The antibody Fv in this study covered a surface of bacterial V-type ATP synthase subunit F made of a strand and the helices beside it, where exposed aromatic side chains lie among charged ones. All structures and binding effects described here were predicted by computation, and none was measured.

Target sequence: MKLAIIGERDFIWGFKGVGFSIFPVSDSSQVARALDAIGKGDYSLVYITETFAKAFLEKIDEVSKMAKVDITIIPGIQEKKLGLEKLRKIAIRAVGADIFSESQGVG

Starting heavy-chain and light-chain sequences: VH: QVQLVQSGAEVKKPGASVKVSCKVSGYLSTRSIIHWVRQAPGKGLEWMGGFVRIYGQAIYAQKFQGRVTMTEDTSTDTAYMELSSLRSEDTAVYYCATDPYKGPKTIPFGPWGQGTLVTVSS VL: QSVVTQPPSVSAAPGQKVTISCSGSSSNIDYSGVSWYQQLPGTAPKLLIYDNNKRPSGIPDRFSGSKSGTSATLGITGLQTGDEADYYCGTDDYELQAYVFGGGTKLTVL

Computed backbone of the complex, before any changes:
């Protein structure tokens, strides 16, 4: 199972430690390019942080269908240490592939 | 203005370990990553890994996985890189570096430490 | 051997212009962009260019950068003897999940 996460570099870098490929993004053009790279890759499950996902819902759906990859929007880390703990829990659970965000996923 | 000051040169025998320190002075965001880069004599730059300050977690280049440990002591603002099972090809200058810029698409290593020469000889 | 390549050396006379290339792939330079570093003899590397074409404070505008697809270029105009150094490009590679440097380019002035 090949896992990836798209989001702000400082928050997602630690996910490498649990086997995720990371796709850091800082603006809309980089999100589009991350989704293009996902579409060309062989990923089974991809997370994208909510911060960057809203403007790309149609593209997420398109890539998910064309590449047959599950792209799930996860809660953004807005400002608190508590959000970091939630991201760590999501990463740990994703190794077992048994937790999905309740946000609108495409797949 | 961020400055990185490293510990002094070391001479080690094969099989030993070395621990290089990197003291950070000035403000450095908790979102920053403290990276370690080495350079063998006459060779290019080689990224070894980085310590992600906000997670308190290190990420290592595959080549060094299992031999390197990167840590930070937040009470002294000092980062450490420890390399074990040293061999002659580990002779290099070891640099710490970090990124004080927010939002670049790729990591720009802005401030660099002065480098620490580690010589591994029998 | 780096997945990002640079010419091993370039040279030009004082006052001239030189360019240094950095060739990568869709998983590194194209996606992430590039930074450039100058390493004067016996010193630590110094950041010259970040985010493809941005200069940190204190870097003169005769140093410039650009990126097109999987390739990047460092330009240096008005060459001075003090510009003799090794120059490295660096980028993030999402397939390797690592930061990678080019092999370095030795600039000789005259």
């Amino acid at each position: 199972m090949k896992l990836a996460i798209i989001g702000e570099r400082d928050f997602i870098w630690g996910f490498k430690g649990v086997g995720f490929s990371i796709f850091p993004v800082s603006d809309s053009s980089q999100v589009a390019r991350a989704l293009d790279a996902i579409g060309k890759g062989d990923y089974s499950l991809v997370y994208i942080t909510e911060t960057f996902a809203k403007a790309f819902l149609e593209k997420i759906d398109e890539v998910s269908k064309m590449a047959k990859v599950d792209i799930t929007i996860i809660p953004g880390i807005q400002e608190k240490k508590l959000g970091l703990e939630k991201l760590r829990k999501i990463a740990i659970r994703a190794v077992g592939a048994d937790i999905f965000s309740e946000s609108q996923g495409v797949g | 203005q961020v400055q990185l000051v490293q510990s002094g040169a070391e001479v080690k025998k094969p099989g030993a370990s070395v621990k290089v320190s990197c003291k950070v002075s000035g403000y450095l965001s908790t979102r920053s990553i403290i990276h370690w880069v080495r350079q063998a004599p006459g060779k290019g730059l080689e990224w070894m890994g980085g310590f992600v300050r906000i997670y308190g977690q290190a990420i290592y280049a595959q080549k060094f996985q299992g031999r390197v440990t990167m840590t930070e002591d937040t009470s002294t603002d000092t980062a450490y890189m420890e390399l074990s099972s040293l061999r002659s090809e580990d002779t290099a200058v070891y640099y710490c570096a970090t990124d004080p810029y927010k939002g670049p698409k790729t990591i720009p290593f802005g401030p660099w430490g002065q480098g620490t020469l580690v010589t591994v000889s029998s | 051997q780096s997945v990002v390549t640079q010419p091993p050396s370039v040279s030009a006379a004082p006052g001239q212009k030189v360019t240094i290339s950095c060739s990568g792939s869709s998983s590194n330079i194209d996606y992430s962009g590039v930074s450039w570093y100058q390493q004067l003899p016996g010193t630590a590397p110094k950041l010259l260019i970040y985010d493809n074409n941005k200069r940190p404070s204190g870097i003169p505008d005769r140093f410039s950068g650009s990126k097109s697809g999987t390739s990047a270029t460092l330009g240096i105009t008005g060459l001075q003897t003090g510009d003799e150094a090794d120059y490295y490009c660096g980028t993030d590679d999402y397939e390797l999940q690592a930061y990678v440097f080019g092999g370095g380019t030795k600039l000789t002035v005259l």

Residues are numbered sequentially along each chain. Each design was built from, and compared with, the best one so far, called the reference.

The first design carried heavy-chain Y101R, P104V and K105G, all in CDR-H3. Y101 and P104 had only grazed target R9, with P104 also near S26, while K105 lay against target Q30. It ranked worse than the starting reference. No reliable pose emerged, although exchanging a proline and adding a glycine may have loosened the loop.

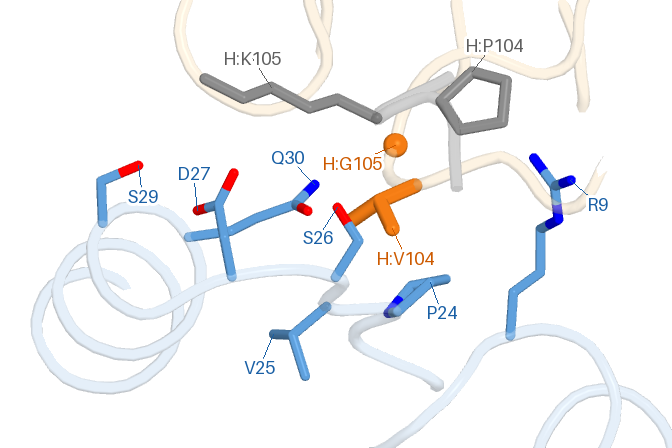
Heavy-chain K105G and P104V overlaid on the reference pose near target R9, S26 and Q30, with old side chains gray, new ones orange and target residues blue. The close-ups each come from a single predicted structure, whose polar contacts are dashed; the discussion ignores those that don't recur across predictions.

Heavy-chain R31L, I54V and Y55L came next. R31 had contacted target D10 and F11, I54 had brushed D10, and Y55 had touched F11 and G14 while hydrogen-bonding to the F11 backbone. Predicted binding was greatly reduced, and the complex could not be modelled with confidence. A purely aliphatic set may have suited this partly acidic patch poorly.

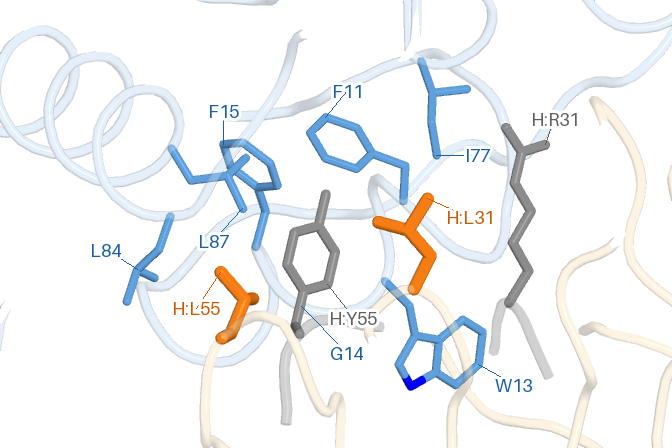
Heavy-chain Y55L and R31L near target F11, W13 and G14.

Another design combined heavy-chain I33G and D99Q with light-chain Q97E. I33 had rested on target W13, D99 had formed a salt bridge with R9, and Q97 had lain along K16, S21 and I22, making backbone hydrogen bonds. It ranked far worse and gave no dependable pose. Glycine cannot cover an indole ring and glutamine lacks the charge for a salt bridge, so several anchors probably failed together.

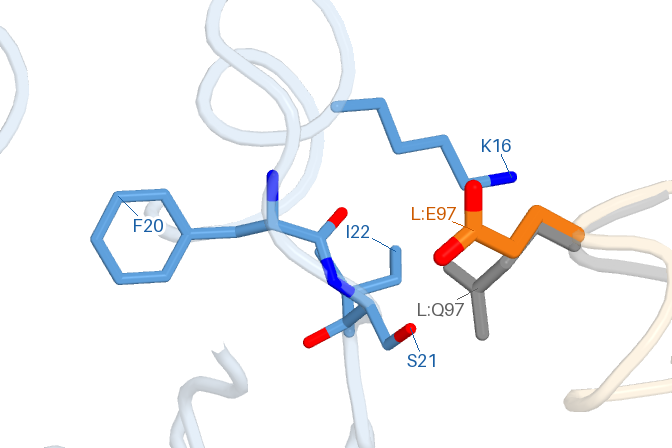
Light-chain Q97E overlaid on the reference pose beside target K16, S21 and I22.

Heavy-chain R31P and T106Y were then joined with light-chain D92F. R31 had touched target D10 and F11, T106 had scarcely reached R9, and D92 had no lasting contact. The combination was predicted to strengthen binding greatly and became the reference. Y106 lay against target R9 and D10 and hydrogen-bonded to D10, while F92 covered I22 and P24. P31 made no steady contact, but neighboring heavy-chain S32 gained hydrogen bonds to R9 and D10. The new rings plausibly filled underused space, though no substitution could be credited alone.

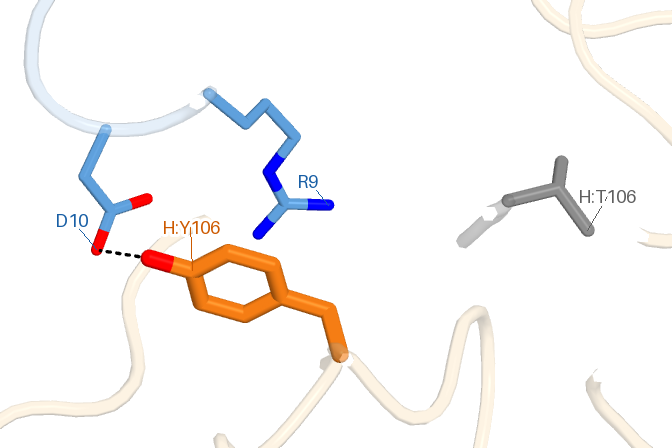
Heavy-chain T106Y beside target R9 and D10, with the old binder overlaid on the new pose.

The next design carried heavy-chain I59G and light-chain Y31W and Q97T. I59 had contacted target W13 and K16, Y31 had spanned F23, P24, R33 and A34, and Q97 had followed the strand. It was predicted to bind far worse. G59 hardly reached the target, W31 lost A34 and the tyrosine's hydrogen bonds, and T97 lost S21 and the bond to the I22 backbone. New backbone bonds to W13 and K16 apparently could not offset the poorer fit.

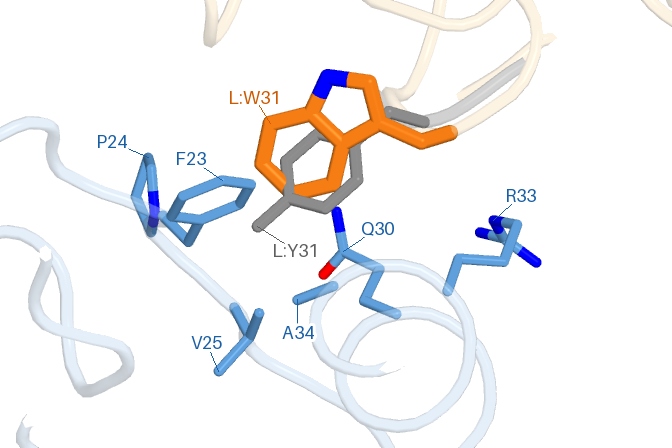
Light-chain Y31W among target F23, P24, R33 and A34.

Heavy-chain Y106S was tested with light-chain Y31F and F92D. Y106 had engaged target R9 and D10, Y31 the patch around F23, and F92 both I22 and P24. Predicted binding fell sharply, and no pose was trustworthy. Removing both newly acquired rings was a likely cause, leaving the effect of Y31F unresolved.

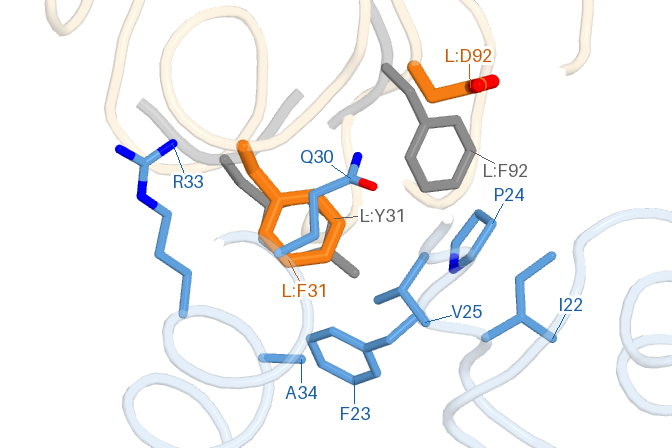
Light-chain Y31F and F92D near target I22, F23 and P24.

Light-chain Y94V and Q97N shortened two CDR-L3 side chains. Y94 had touched target F23 and A37, and Q97 had touched K16, S21 and I22. This design ranked worse. In a shifted pose, V94 lost A37 and N97 lost S21, although the hydrogen bond to the I22 backbone survived. Reach appeared to matter even when the amide was preserved.

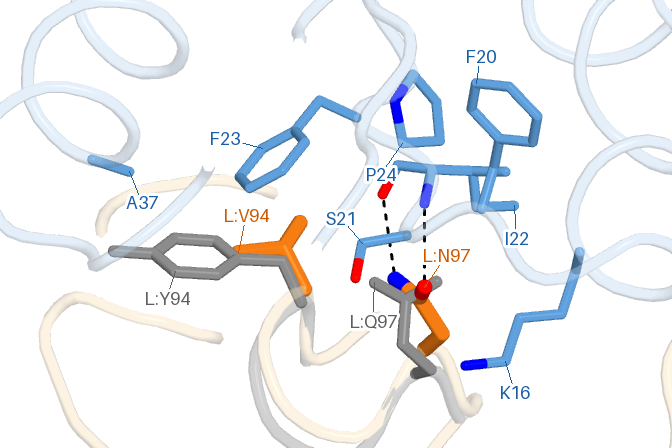
Light-chain Q97N and Y94V beside target S21, I22, F23 and A37.

Heavy-chain Y55R was paired with light-chain Y31F. In the reference, Y55 contacted target D10, F11, L82 and L87, and Y31 hydrogen-bonded to the P24 backbone from its place beside F23. Predicted binding was improved, and this design became the reference. R55 kept only the tyrosine's hydrogen bond to the D10 backbone. F31 gave up R33 and the bond to P24 but lay against F23, P24, V25, Q30 and A34. Without a hydroxyl, the ring may have settled better into this largely nonpolar patch, though the substitutions were not tested singly.

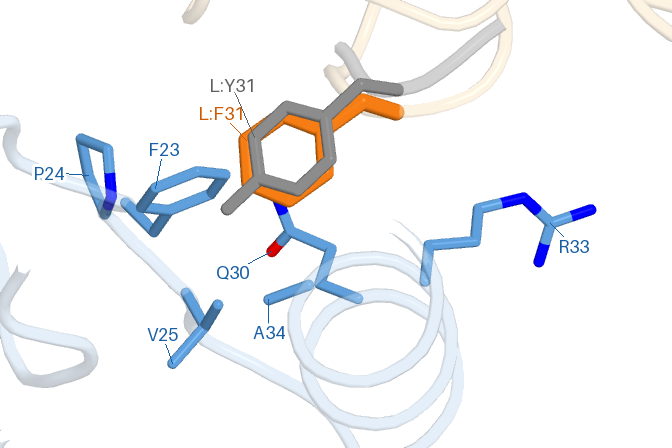
Light-chain Y31F among target F23, P24, V25, Q30 and A34.

Heavy-chain R55Y, P104V and Y106S followed. R55 had bonded to the target D10 backbone, P104 had skimmed S26, and Y106 had lain against R9 and D10. Together they were predicted to weaken binding. The pose moved, Y55 met target L82, L84 and L87, and S106 made only a hydrogen bond to R9. Lost packing against R9 may have outweighed the leucine contacts.

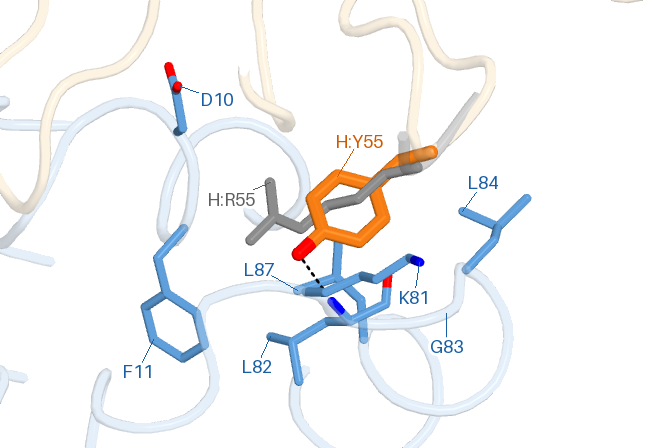
Heavy-chain R55Y near target D10, L82, L84 and L87.

Heavy-chain P31K replaced a residue with no steady contact, while light-chain F92S replaced the ring on target I22 and P24. The pair was predicted to destabilize the complex severely. K31 formed a salt bridge with target D10, but the pose shifted, heavy-chain Y106 lost D10, and S92 made no lasting contact. An added ion pair seemed a poor exchange for hydrophobic cover on the strand.

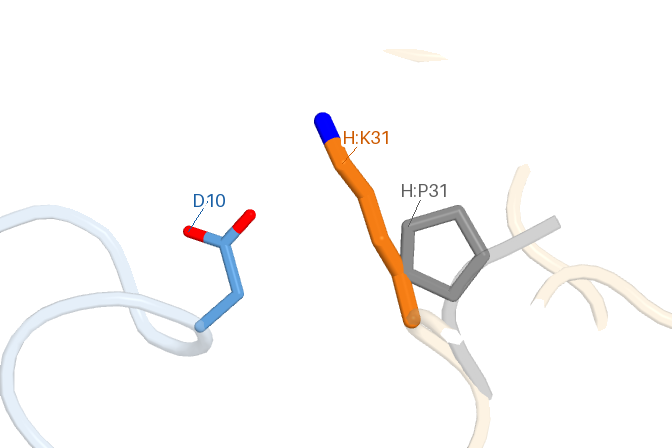
Heavy-chain P31K beside target D10, with the old binder overlaid on the new pose.

Heavy-chain I33D and K105H were combined with light-chain S32G. I33 had touched target R9 and W13, K105 had bonded to S26 and paired with D27, and S32 had grazed Q30. Predicted binding was reduced. D33 formed a salt bridge with R9 but left W13 and sat close to the like charge of D10, probably a costly trade. H105 lost the lysine's polar bonds, and G32 remained marginal to the interface.

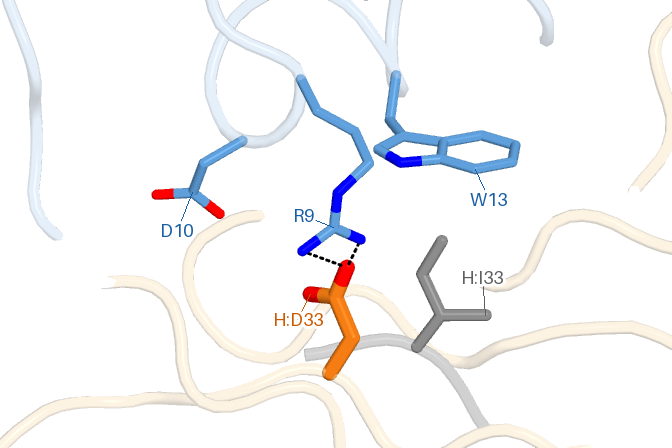
Heavy-chain I33D among target R9, D10 and W13.

Heavy-chain D99G and light-chain F31L altered, respectively, the partner of target R9 and the ring spanning F23 to A34. The design ranked far worse, with no credible pose. Glycine offers no charge and leucine no broad flat face, so either loss could have been responsible.

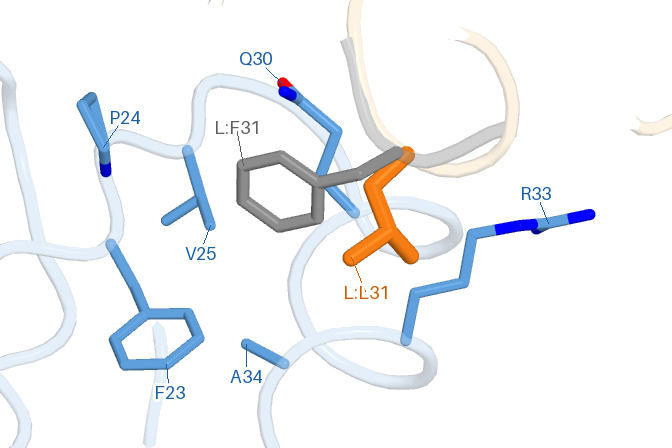
Light-chain F31L overlaid on the reference pose near target F23, P24 and A34.

A further design carried heavy-chain G56R and light-chain D30N and Y94L. G56 had no steady contact, D30 had formed a salt bridge with target R33, and Y94 had touched F23 and A37. It was predicted to bind much worse. R56 found no partner, N30 kept only a backbone hydrogen bond to R33, and L94 lost A37, as valine had. Both the acid and the long ring probably helped hold this helix.

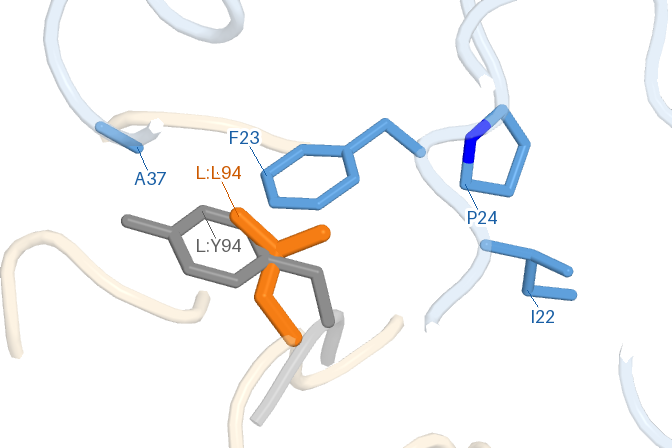
Light-chain Y94L near target F23 and A37.

Heavy-chain Y106H and light-chain Q97L changed the ring against target R9 and D10 and the amide bonded to the I22 backbone. Predicted binding was greatly reduced, and the pose was uncertain. Leucine cannot supply that side-chain hydrogen bond, and the smaller, more polar histidine may have covered R9 less well.

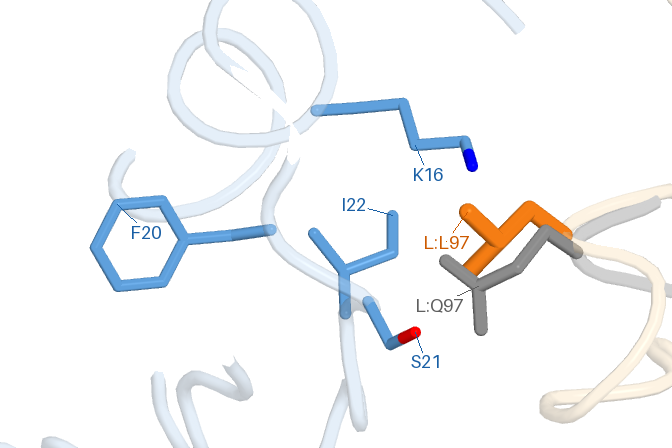
Light-chain Q97L overlaid on the reference pose beside target K16, S21 and I22.

Heavy-chain A58V accompanied light-chain D30Q and F92I. A58 had barely reached target W13, D30 had paired with R33, and F92 had covered I22 and P24. This combination ranked far worse and could not be placed confidently. Neutralizing the acid was again suspect, and isoleucine may have been a poor stand-in for the ring.

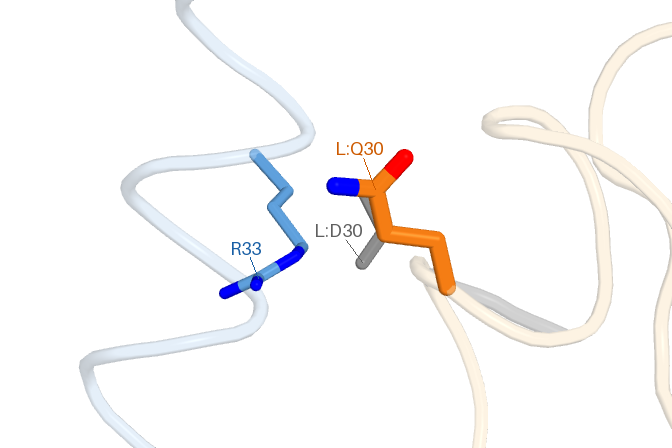
Light-chain D30Q overlaid on the reference pose beside target R33.

Light-chain F31L, F92L and Q97V made three side chains aliphatic, all of which had contacted the target strand between S21 and P24. They were predicted to weaken binding greatly, and no convincing pose was found. Hydrophobicity alone seemed insufficient where rings and an amide had fitted.

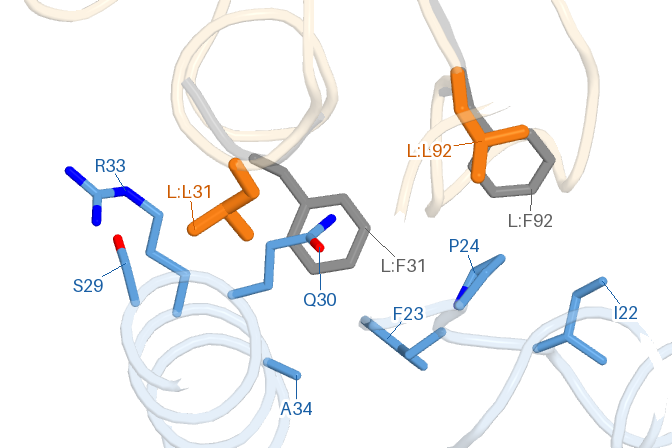
Light-chain F31L and F92L overlaid on the reference pose near target I22, F23 and P24.

Heavy-chain G56P and Y106I were combined with light-chain S32G. G56 had no steady contact, Y106 had engaged target R9 and D10, and S32 had grazed Q30. The design was predicted to bind better and became the reference. In a shifted pose, I106 lay against R9, heavy-chain D99 added packing there, and heavy-chain Y101 took over hydrogen bonding to D10. Position 106 thus seemed to need nonpolar bulk more than a hydroxyl. P56 may have stiffened its loop, but neither it nor G32 gained contacts that explained the result.

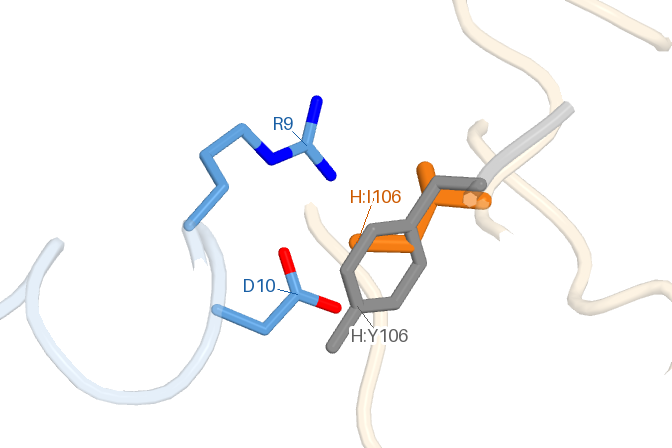
Heavy-chain Y106I beside target R9 and D10.

This last reference was the best design overall and ranked far better than the start, with a confidently modelled interface. It retained heavy-chain R31P, Y55R, G56P and T106I and light-chain Y31F, S32G and D92F.

Final sequences: VH: QVQLVQSGAEVKKPGASVKVSCKVSGYLSTPSIIHWVRQAPGKGLEWMGGFVRIRPQAIYAQKFQGRVTMTEDTSTDTAYMELSSLRSEDTAVYYCATDPYKGPKIIPFGPWGQGTLVTVSS VL: QSVVTQPPSVSAAPGQKVTISCSGSSSNIDFGGVSWYQQLPGTAPKLLIYDNNKRPSGIPDRFSGSKSGTSATLGITGLQTGDEADYYCGTFDYELQAYVFGGGTKLTVL

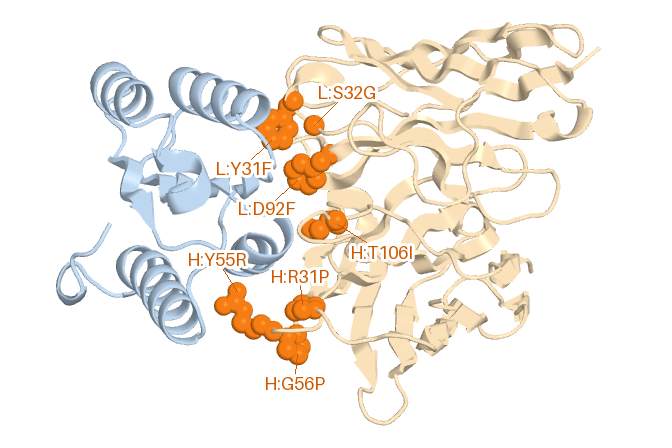
The whole final complex, with the target pale blue, the binder pale orange and side chains that differ from the start as orange spheres.

Because substitutions came in groups, the preferences of this target remain inferences. On the heavy-chain side, the predictions favor nonpolar cover for target W13 from I33, W47, V52 and I59. They favor meeting target R9 with both an acid at heavy-chain 99 and a bulky side chain, isoleucine or tyrosine, at 106, with a hydrogen-bond donor nearby for D10. On the light-chain side, they favor phenylalanines at 31 and 92 over target I22 to V25, tyrosine at 94 to reach F23 and A37, glutamine at 97 for the I22 backbone, and aspartate at 30 opposite R33. They disfavor shrinking these light-chain rings, enlarging light-chain 31 to tryptophan, neutralizing either acid, placing an acid at heavy-chain 33 beside target D10, and trading nonpolar cover for a new salt bridge.